Mutating a minibinder against a bacterial putative restriction endonuclease domain

The target, from a bacterial putative restriction endonuclease domain-containing protein, has the sequence: MGERAIVSAQDPIRLGPHSEPQPDVALLRPRPDFYASAHPGPEDVLLIVEVAETSADYDRTVKIPLYARHGIPEAWLVDLAEERVEIYRQPGPEGYREIHIARRGDMVSPALVPGLAVAIEEILG

The starting design, a 67-residue minibinder, has the sequence: RAAGLVVRSARGRFVFRARPSDPDKDRTLYLRLRFRDGSLRVPELTLHPDGTLRLERVYFYPPRFRQ

Predicted complex (target, then binder):
């Protein structure tokens, strides 16, 4: 199951009744109504991407742990200031258990969408 | 040269490409776009491993509440 995905940008993900972040980019499981009737929940998310120019410390210390606690399977933090992408996998209550760094020249696939690749050079600009 | 589906970010862009693990195998991406009036438009795109992108159709959902 990696051949179809919905790409969403800056639209809410409902993690719970009091938590609806708007990630910069999200990949979602296909759904016939494309989430027109209700925001996607954690079980609907294949990947969340956060892009940070000056907010990387906040994203790393607040957003990434939040996603891990809610079971988001994969999160990417694009740290534009450091020119790298931090790839977080294997969520748990204390955070993600796998962290990988990708840089210009790398092509990376989300773990749950292996048929799709993203060029890090293009993300960093 | 920019093959694939492009989504803009702060200063860069995400370019989604199909991996060439099966060179004849297309990938389907849906680009979920929410407009200011609350409507949702969803282009359905076929992404080929050679980088070509084909628009198949666009789904439309009107705003959820009446003005």
């Amino acid at each position: 199951m990696g051949e179809r995905a919905i790409v969403s940008a800056q639209d809410p993900i409902r993690l719970g009744p009091h938590s609806e972040p708007q990630p910069d980019v999200a990949l979602l499981r296909p759904r016939p109504d494309f989430y027109a009737s209700a925001h996607p929940g954690p079980e609907d998310v294949l990947l969340i991407v956060e892009v940070a120019e000056t907010s990387a410390d906040y994203d790393r210390t607040v957003k990434i742990p939040l996603y891990a606690r809610h079971g988001i399977p994969e999160a990417w933090l694009v740290d534009l200031a450091e020119e790298r992408v931090e790839i977080y996998r294997q969520p748990g209550p204390e955070g993600y258990r796998e962290i990988h760094i990708a840089r210009r020249g790398d092509m990376v696939s989300p773990a749950l969408v292996p048929g799709l690749a993203v060029a890090i050079e293009e993300i960093l600009g | 040269r920019a093959a694939g589906l492009v989504v803009r970010s702060a200063r860069g862009r995400f370019v989604f490409r199909a991996r060439p693990s099966d060179p004849d195998k297309d990938r389907t991406l849906y680009l979920r776009l929410r407009f200011r009036d609350g409507s949702l438009r969803v282009p359905e795109l076929t992404l080929h491993p050679d980088g070509t992108l084909r628009l198949e159709r666009v789904y439309f959902y009107p705003p959820r509440f009446r003005q």

The binder pairs backbone to backbone with the target at Ala5 and Val7, and again at Gly115 and Ala117. Binder Phe14 and Phe16 lie against aliphatic target residues, including Val25, Val49 and Val118, while binder Tyr30, Leu40, Val42, Tyr59 and Tyr61 gather around target Phe34. All structures and binding effects described here are predicted by computation; none has been measured. Each mutant is compared with the working design, the best sequence up to that point.

Arg32Glu is predicted to weaken binding. Arg32, in a binder loop, forms a salt bridge with target Asp11 and hydrogen bonds to the backbone of target Phe34 and Tyr35. Glutamate keeps the contact with target Ile6 and the backbone bond to Val7, but loses those polar side-chain interactions and brings a negative charge near Asp11. Repulsion is a likely cause.

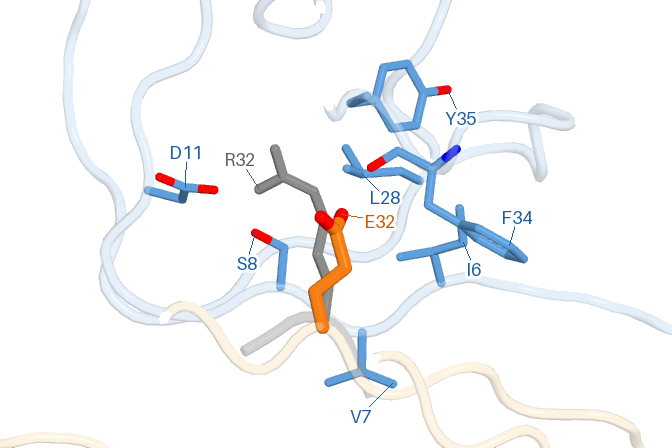
Arg32Glu near target Ile6, Asp11 and Tyr35, with the old side chain in gray, the new one in orange and target residues in blue. Dashes in these pictures mark polar contacts in a single prediction; some don't hold up in repeat predictions, and the text doesn't count them.

Val42Met is predicted to be deleterious. Valine, on the binder's fifth strand, rests against target Phe34, whereas the methionine mutant cannot be placed with confidence. A short, branched side chain may suit this strand better, though the uncertain structure leaves the cause open.

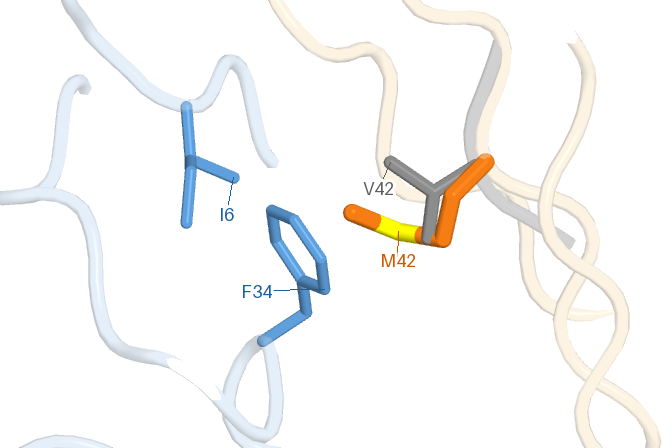
Val42Met with target Ile6 and Phe34.

Leu40His, on the same strand, is predicted to diminish binding. Leucine meets target Phe34 and Ala36, while histidine makes no consistent contact. The more polar ring is probably a poor partner for this nonpolar patch.

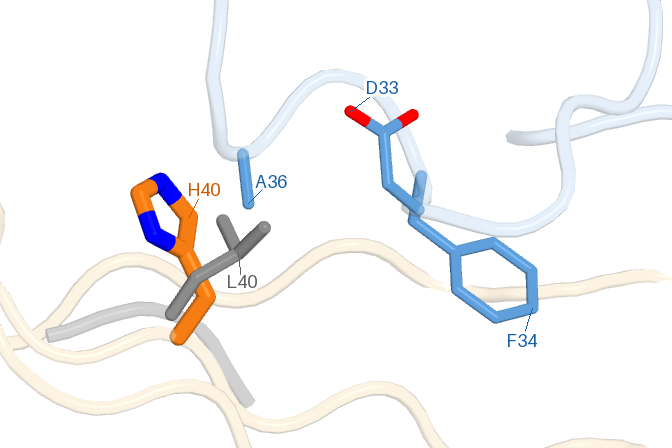
Leu40His with target Asp33, Phe34 and Ala36.

Arg34Phe is predicted to be neutral. On the binder's fourth strand, phenylalanine still touches target Asp11 but cannot form arginine's salt bridge to it. New contacts from binder Ser9 and Ala10 to target Gln10 may offset the loss. The working design keeps arginine, since neutral mutations are not carried forward.

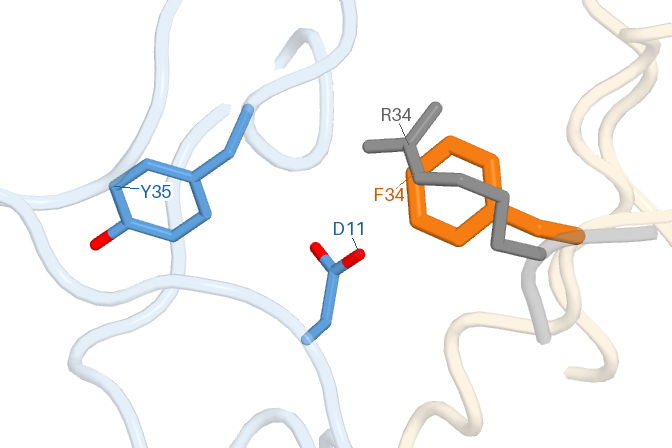
Arg34Phe with target Asp11 and Tyr35.

With Arg64Tyr, predicted binding is essentially unchanged. This binder loop position trades a hydrogen bond to the backbone of target Ser37 for packing against the same residue, and either seems to serve.

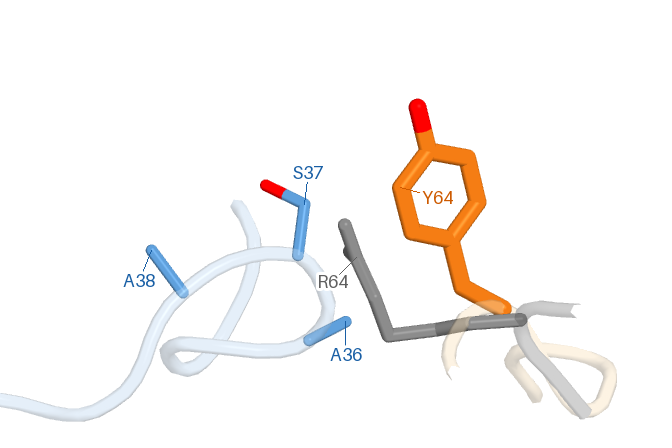
Arg64Tyr with target Ala36, Ser37 and Ala38.

Arg32Met is predicted to have little effect on binding. Like glutamate, methionine loses the salt bridge to target Asp11 and the bonds to the Phe34 and Tyr35 backbone. It is uncharged, however, and lies along target Ile6 and Ser8, while new hydrogen bonds appear elsewhere to target Gln10 and Met107. The comparison suggests that a positive charge is optional here and a negative one costly.

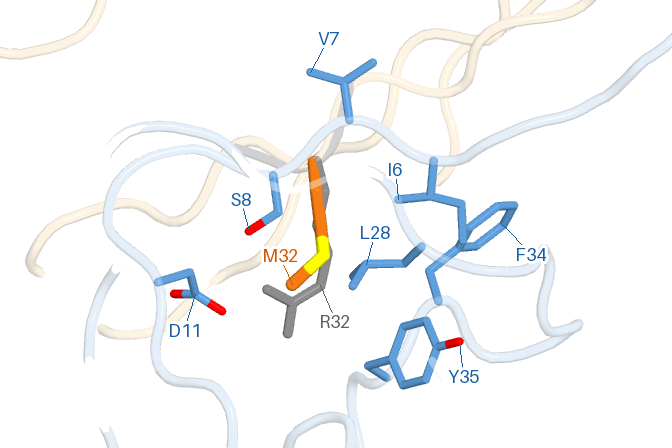
Arg32Met with target Ile6, Ser8 and Asp11.

Lys25Arg is predicted to be neutral. Lysine, in a binder loop, forms a salt bridge with target Glu3, whereas arginine finds no lasting partner despite having the same charge. That bridge apparently contributes little.

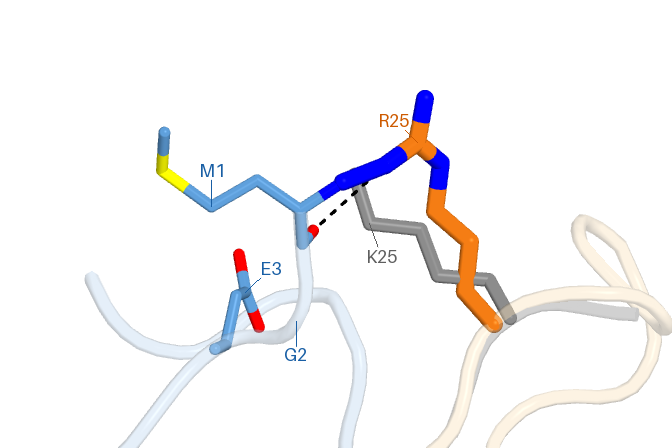
Lys25Arg with target Met1, Gly2 and Glu3.

Arg32Phe is predicted to weaken binding. Arginine's network with target Asp11, Phe34 and Tyr35 gives way to a structure too uncertain to interpret. Since methionine is tolerated, the loss of charge alone is an unlikely explanation, and the rigid ring may fit poorly where a flexible chain can adapt.

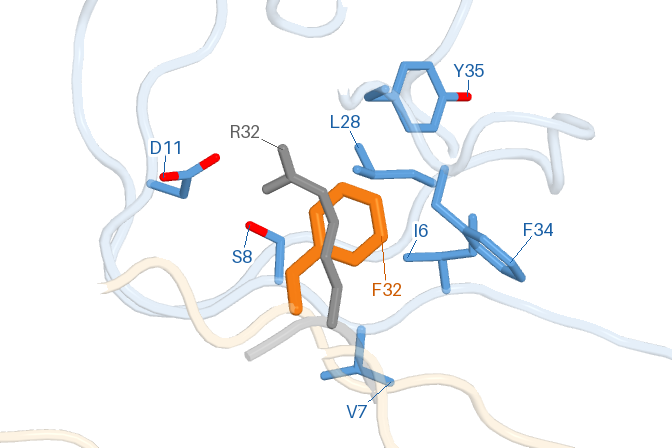
Arg32Phe with target Ile6, Asp11, Phe34 and Tyr35.

Tyr30Asn, on the binder's third strand, leaves predicted binding about the same. Asparagine retains the hydrogen bond to target Arg4, the contacts with Ile6 and Phe34, and the backbone pairing with Ala5 and Val7. Binder Glu44 also gains a salt bridge to Arg4. The aromatic ring appears dispensable.

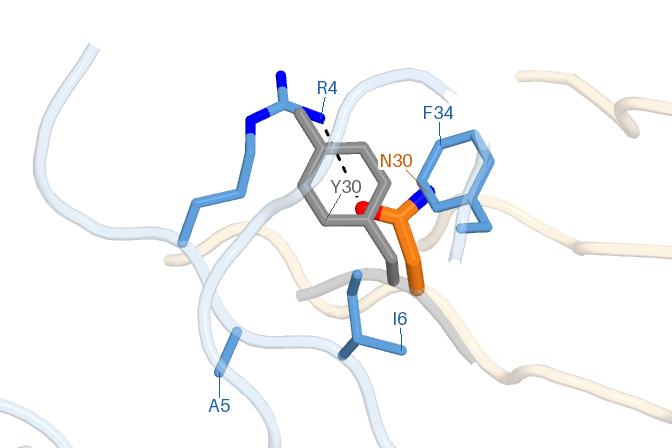
Tyr30Asn with target Arg4, Ala5, Ile6 and Phe34.

Ser9Thr is predicted to strengthen binding. Serine, in a binder loop, has no regular contact with the target, while threonine grazes target Ala9, Gln10, Asp24 and Val25. Binder Arg17 and Arg19 also pick up contacts with target Met107. The added methyl group may fill a little space or steady the loop, but such light contacts do not fully explain the gain. Thr9 enters the working design.

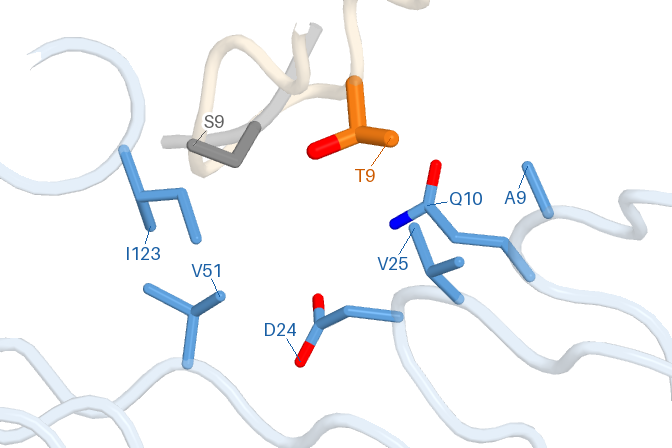
Ser9Thr with target Ala9, Gln10, Asp24 and Val25.

Leu29Pro is predicted to diminish binding severely. Leucine, on the binder's third strand, lies against target Ala5 and Leu116; proline keeps Leu116 and meets Val7 instead of Ala5. Contacts shift around target Arg4, and the binder loses its contacts with target Met107 and a backbone bond to Ile123. Proline restricts the backbone and lacks an amide hydrogen, so it probably distorts the strand that pairs with the target.

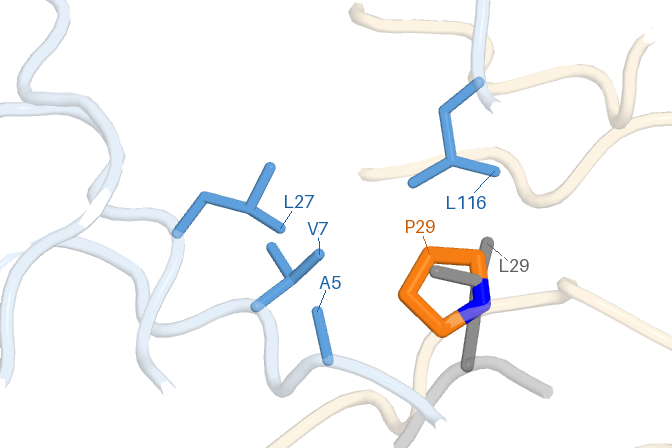
Leu29Pro with target Ala5, Val7 and Leu116.

Tyr30Asp is predicted to be neutral. Aspartate preserves the backbone pairing and the contacts with target Ile6 and Phe34, and both it and binder Glu44 form salt bridges to target Arg4. These bring no net gain, perhaps because charged groups must shed water to pair. As with asparagine, the backbone seems to matter more than the side chain.

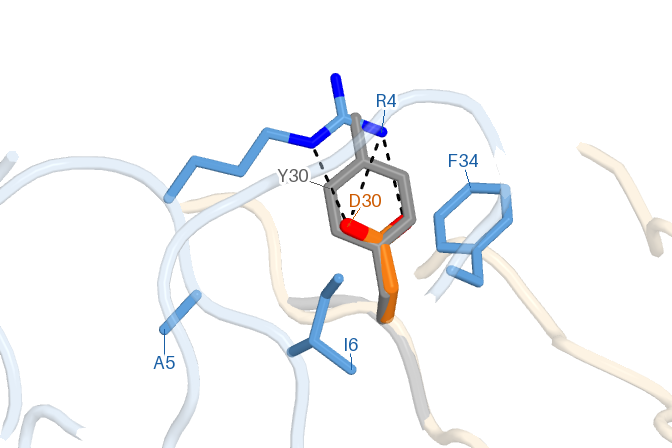
Tyr30Asp with target Arg4, Ala5, Ile6 and Phe34.

The double mutant Thr9Val and Thr28Ser is predicted to be deleterious. Valine sits more firmly than threonine against target Gln10, Asp24 and Val25. On the third strand, Ser28 keeps the contact with target Arg4 and the backbone bond to Ala5, but loses the backbone bond to Glu3. Elsewhere, binder Arg11 moves from target Val51 to Glu53, and binder Arg13 loses its salt bridge to target Glu122. Serine favors strands less than threonine does, which could matter, but neither mutation can be blamed individually.

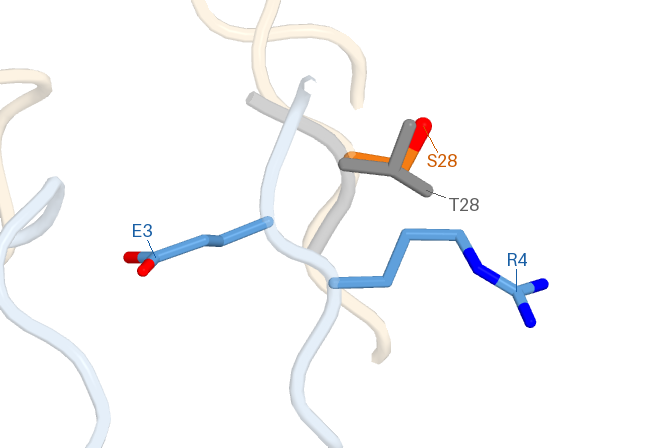
Thr28Ser with target Glu3 and Arg4.

Together, Arg19Asn and Arg54Thr are predicted to boost binding. In its binder loop, Asn19 keeps arginine's hydrogen bonds to target Ser109 and Gly115 and its packing with Gly115 and Ala117, but bonds to the backbone of Pro114 in place of Met107. Position 54, on the sixth strand, has no persistent target contact before or after. Binder Phe14 and Phe16 also shift their packing, and Arg13 loses its links to target Glu122 and Ile123. A short amide may suit the target loop, or threonine may stabilize the binder's strand; the pair does not separate these possibilities. Both are carried forward.

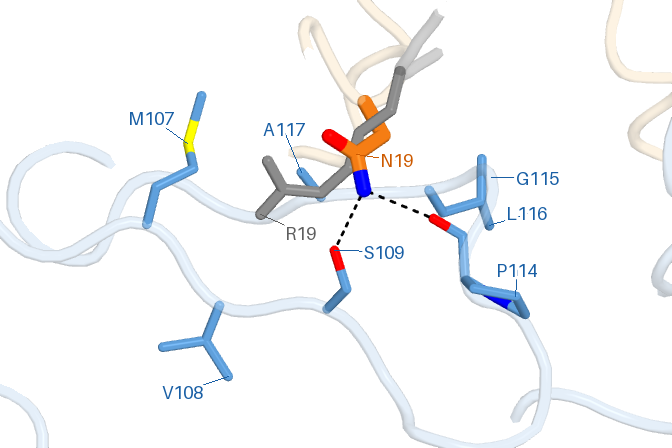
Arg19Asn with target Met107, Ser109, Pro114, Gly115 and Ala117.

Arg27Ile is predicted to be beneficial. Arginine, on the third strand, touches target Gly115 and Leu116 and hydrogen bonds to the Gly115 backbone. Isoleucine gives up that bond, keeps both packing contacts and adds one with target Glu3. Binder Leu29 regains contact with target Ala5, and binder Phe14 returns to target Val51. A branched, nonpolar residue plausibly suits both the strand and the surface of Leu116. The working design takes Ile27.

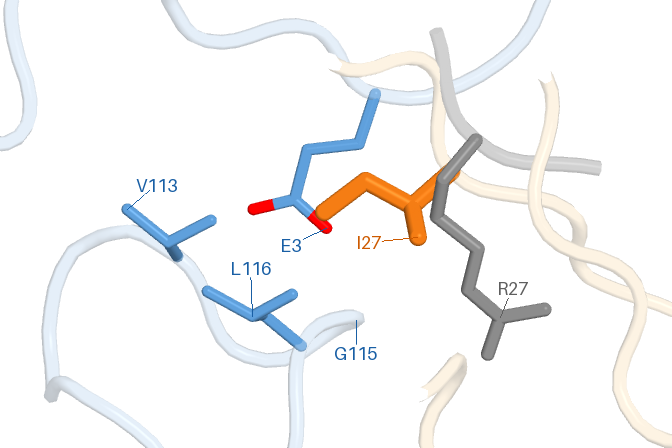
Arg27Ile with target Glu3, Val113, Gly115 and Leu116.

Arg11Lys is predicted to neither strengthen nor weaken binding. In this binder loop, arginine forms a salt bridge with target Asp24 but also lies near the positive charge of target Lys63. Lysine has neither interaction and keeps the contact with target Val51, so the lost attraction and repulsion may cancel.

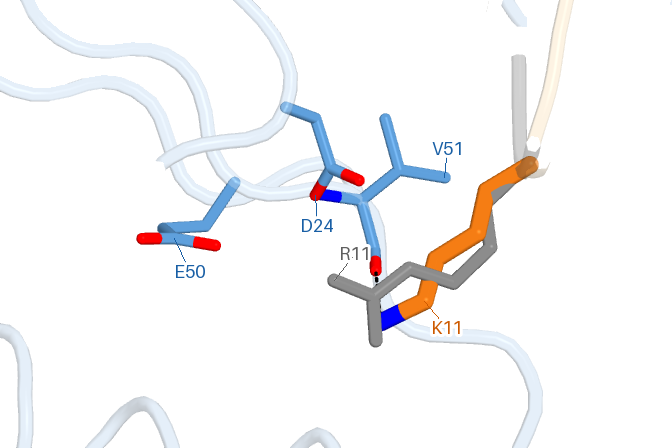
Arg11Lys with target Asp24, Glu50 and Val51.

For Ala10Arg, the predicted effect is neutral. This binder loop residue makes a backbone hydrogen bond to target Gln10 in both forms, and the longer side chain adds no contact.

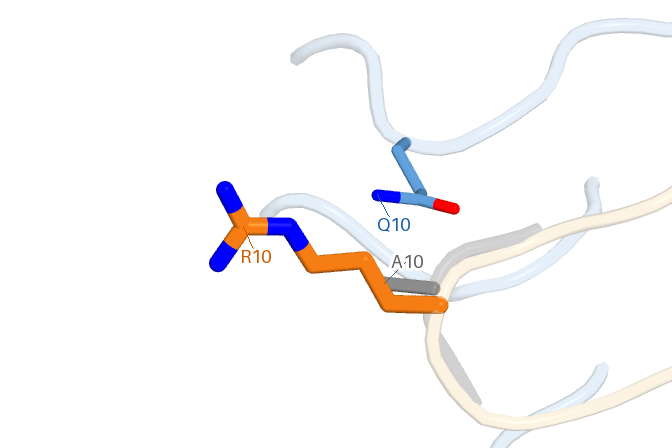
Ala10Arg with target Gln10.

The best design overall carries Ser9Thr, Arg19Asn, Arg27Ile and Arg54Thr. It is predicted to bind far better than the starting design, and its interface is modelled with confidence. Its sequence is: RAAGLVVRTARGRFVFRANPSDPDKDITLYLRLRFRDGSLRVPELTLHPDGTLTLERVYFYPPRFRQ

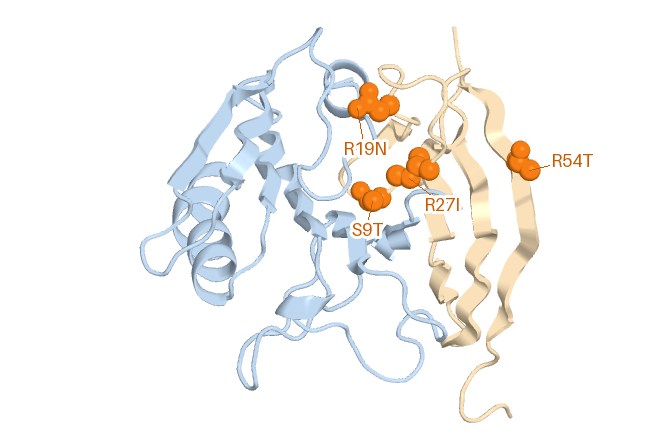
The final complex, with the target in pale blue, the binder in pale orange and the side chains that differ from the start as orange spheres.

For this target, the predictions favor a binder with an undistorted strand that pairs with target Glu3, Ala5 and Val7. Along it, aliphatic residues at binder positions 27 and 29 cover target Leu116, while position 30 accepts tyrosine, asparagine or aspartate. Leucine at 40 and valine at 42 suit the patch formed by target Phe34 and Ala36. Binder Phe14, Phe16, Tyr59 and Tyr61 supply aromatic packing, although no mutant tests them. Threonine is preferred to serine at 9, and asparagine at 19, introduced together with Thr54, offers hydrogen bonds to target Ser109, Pro114 and Gly115. Position 32 favors a long, flexible side chain, either positive or uncharged.

The salt bridges from binder positions 11, 25, 32 and 34 each appear replaceable. The changes to avoid are proline at 29 above all, then an acidic or aromatic residue at 32, histidine at 40, methionine at 42, and the combination of Val9 with Ser28.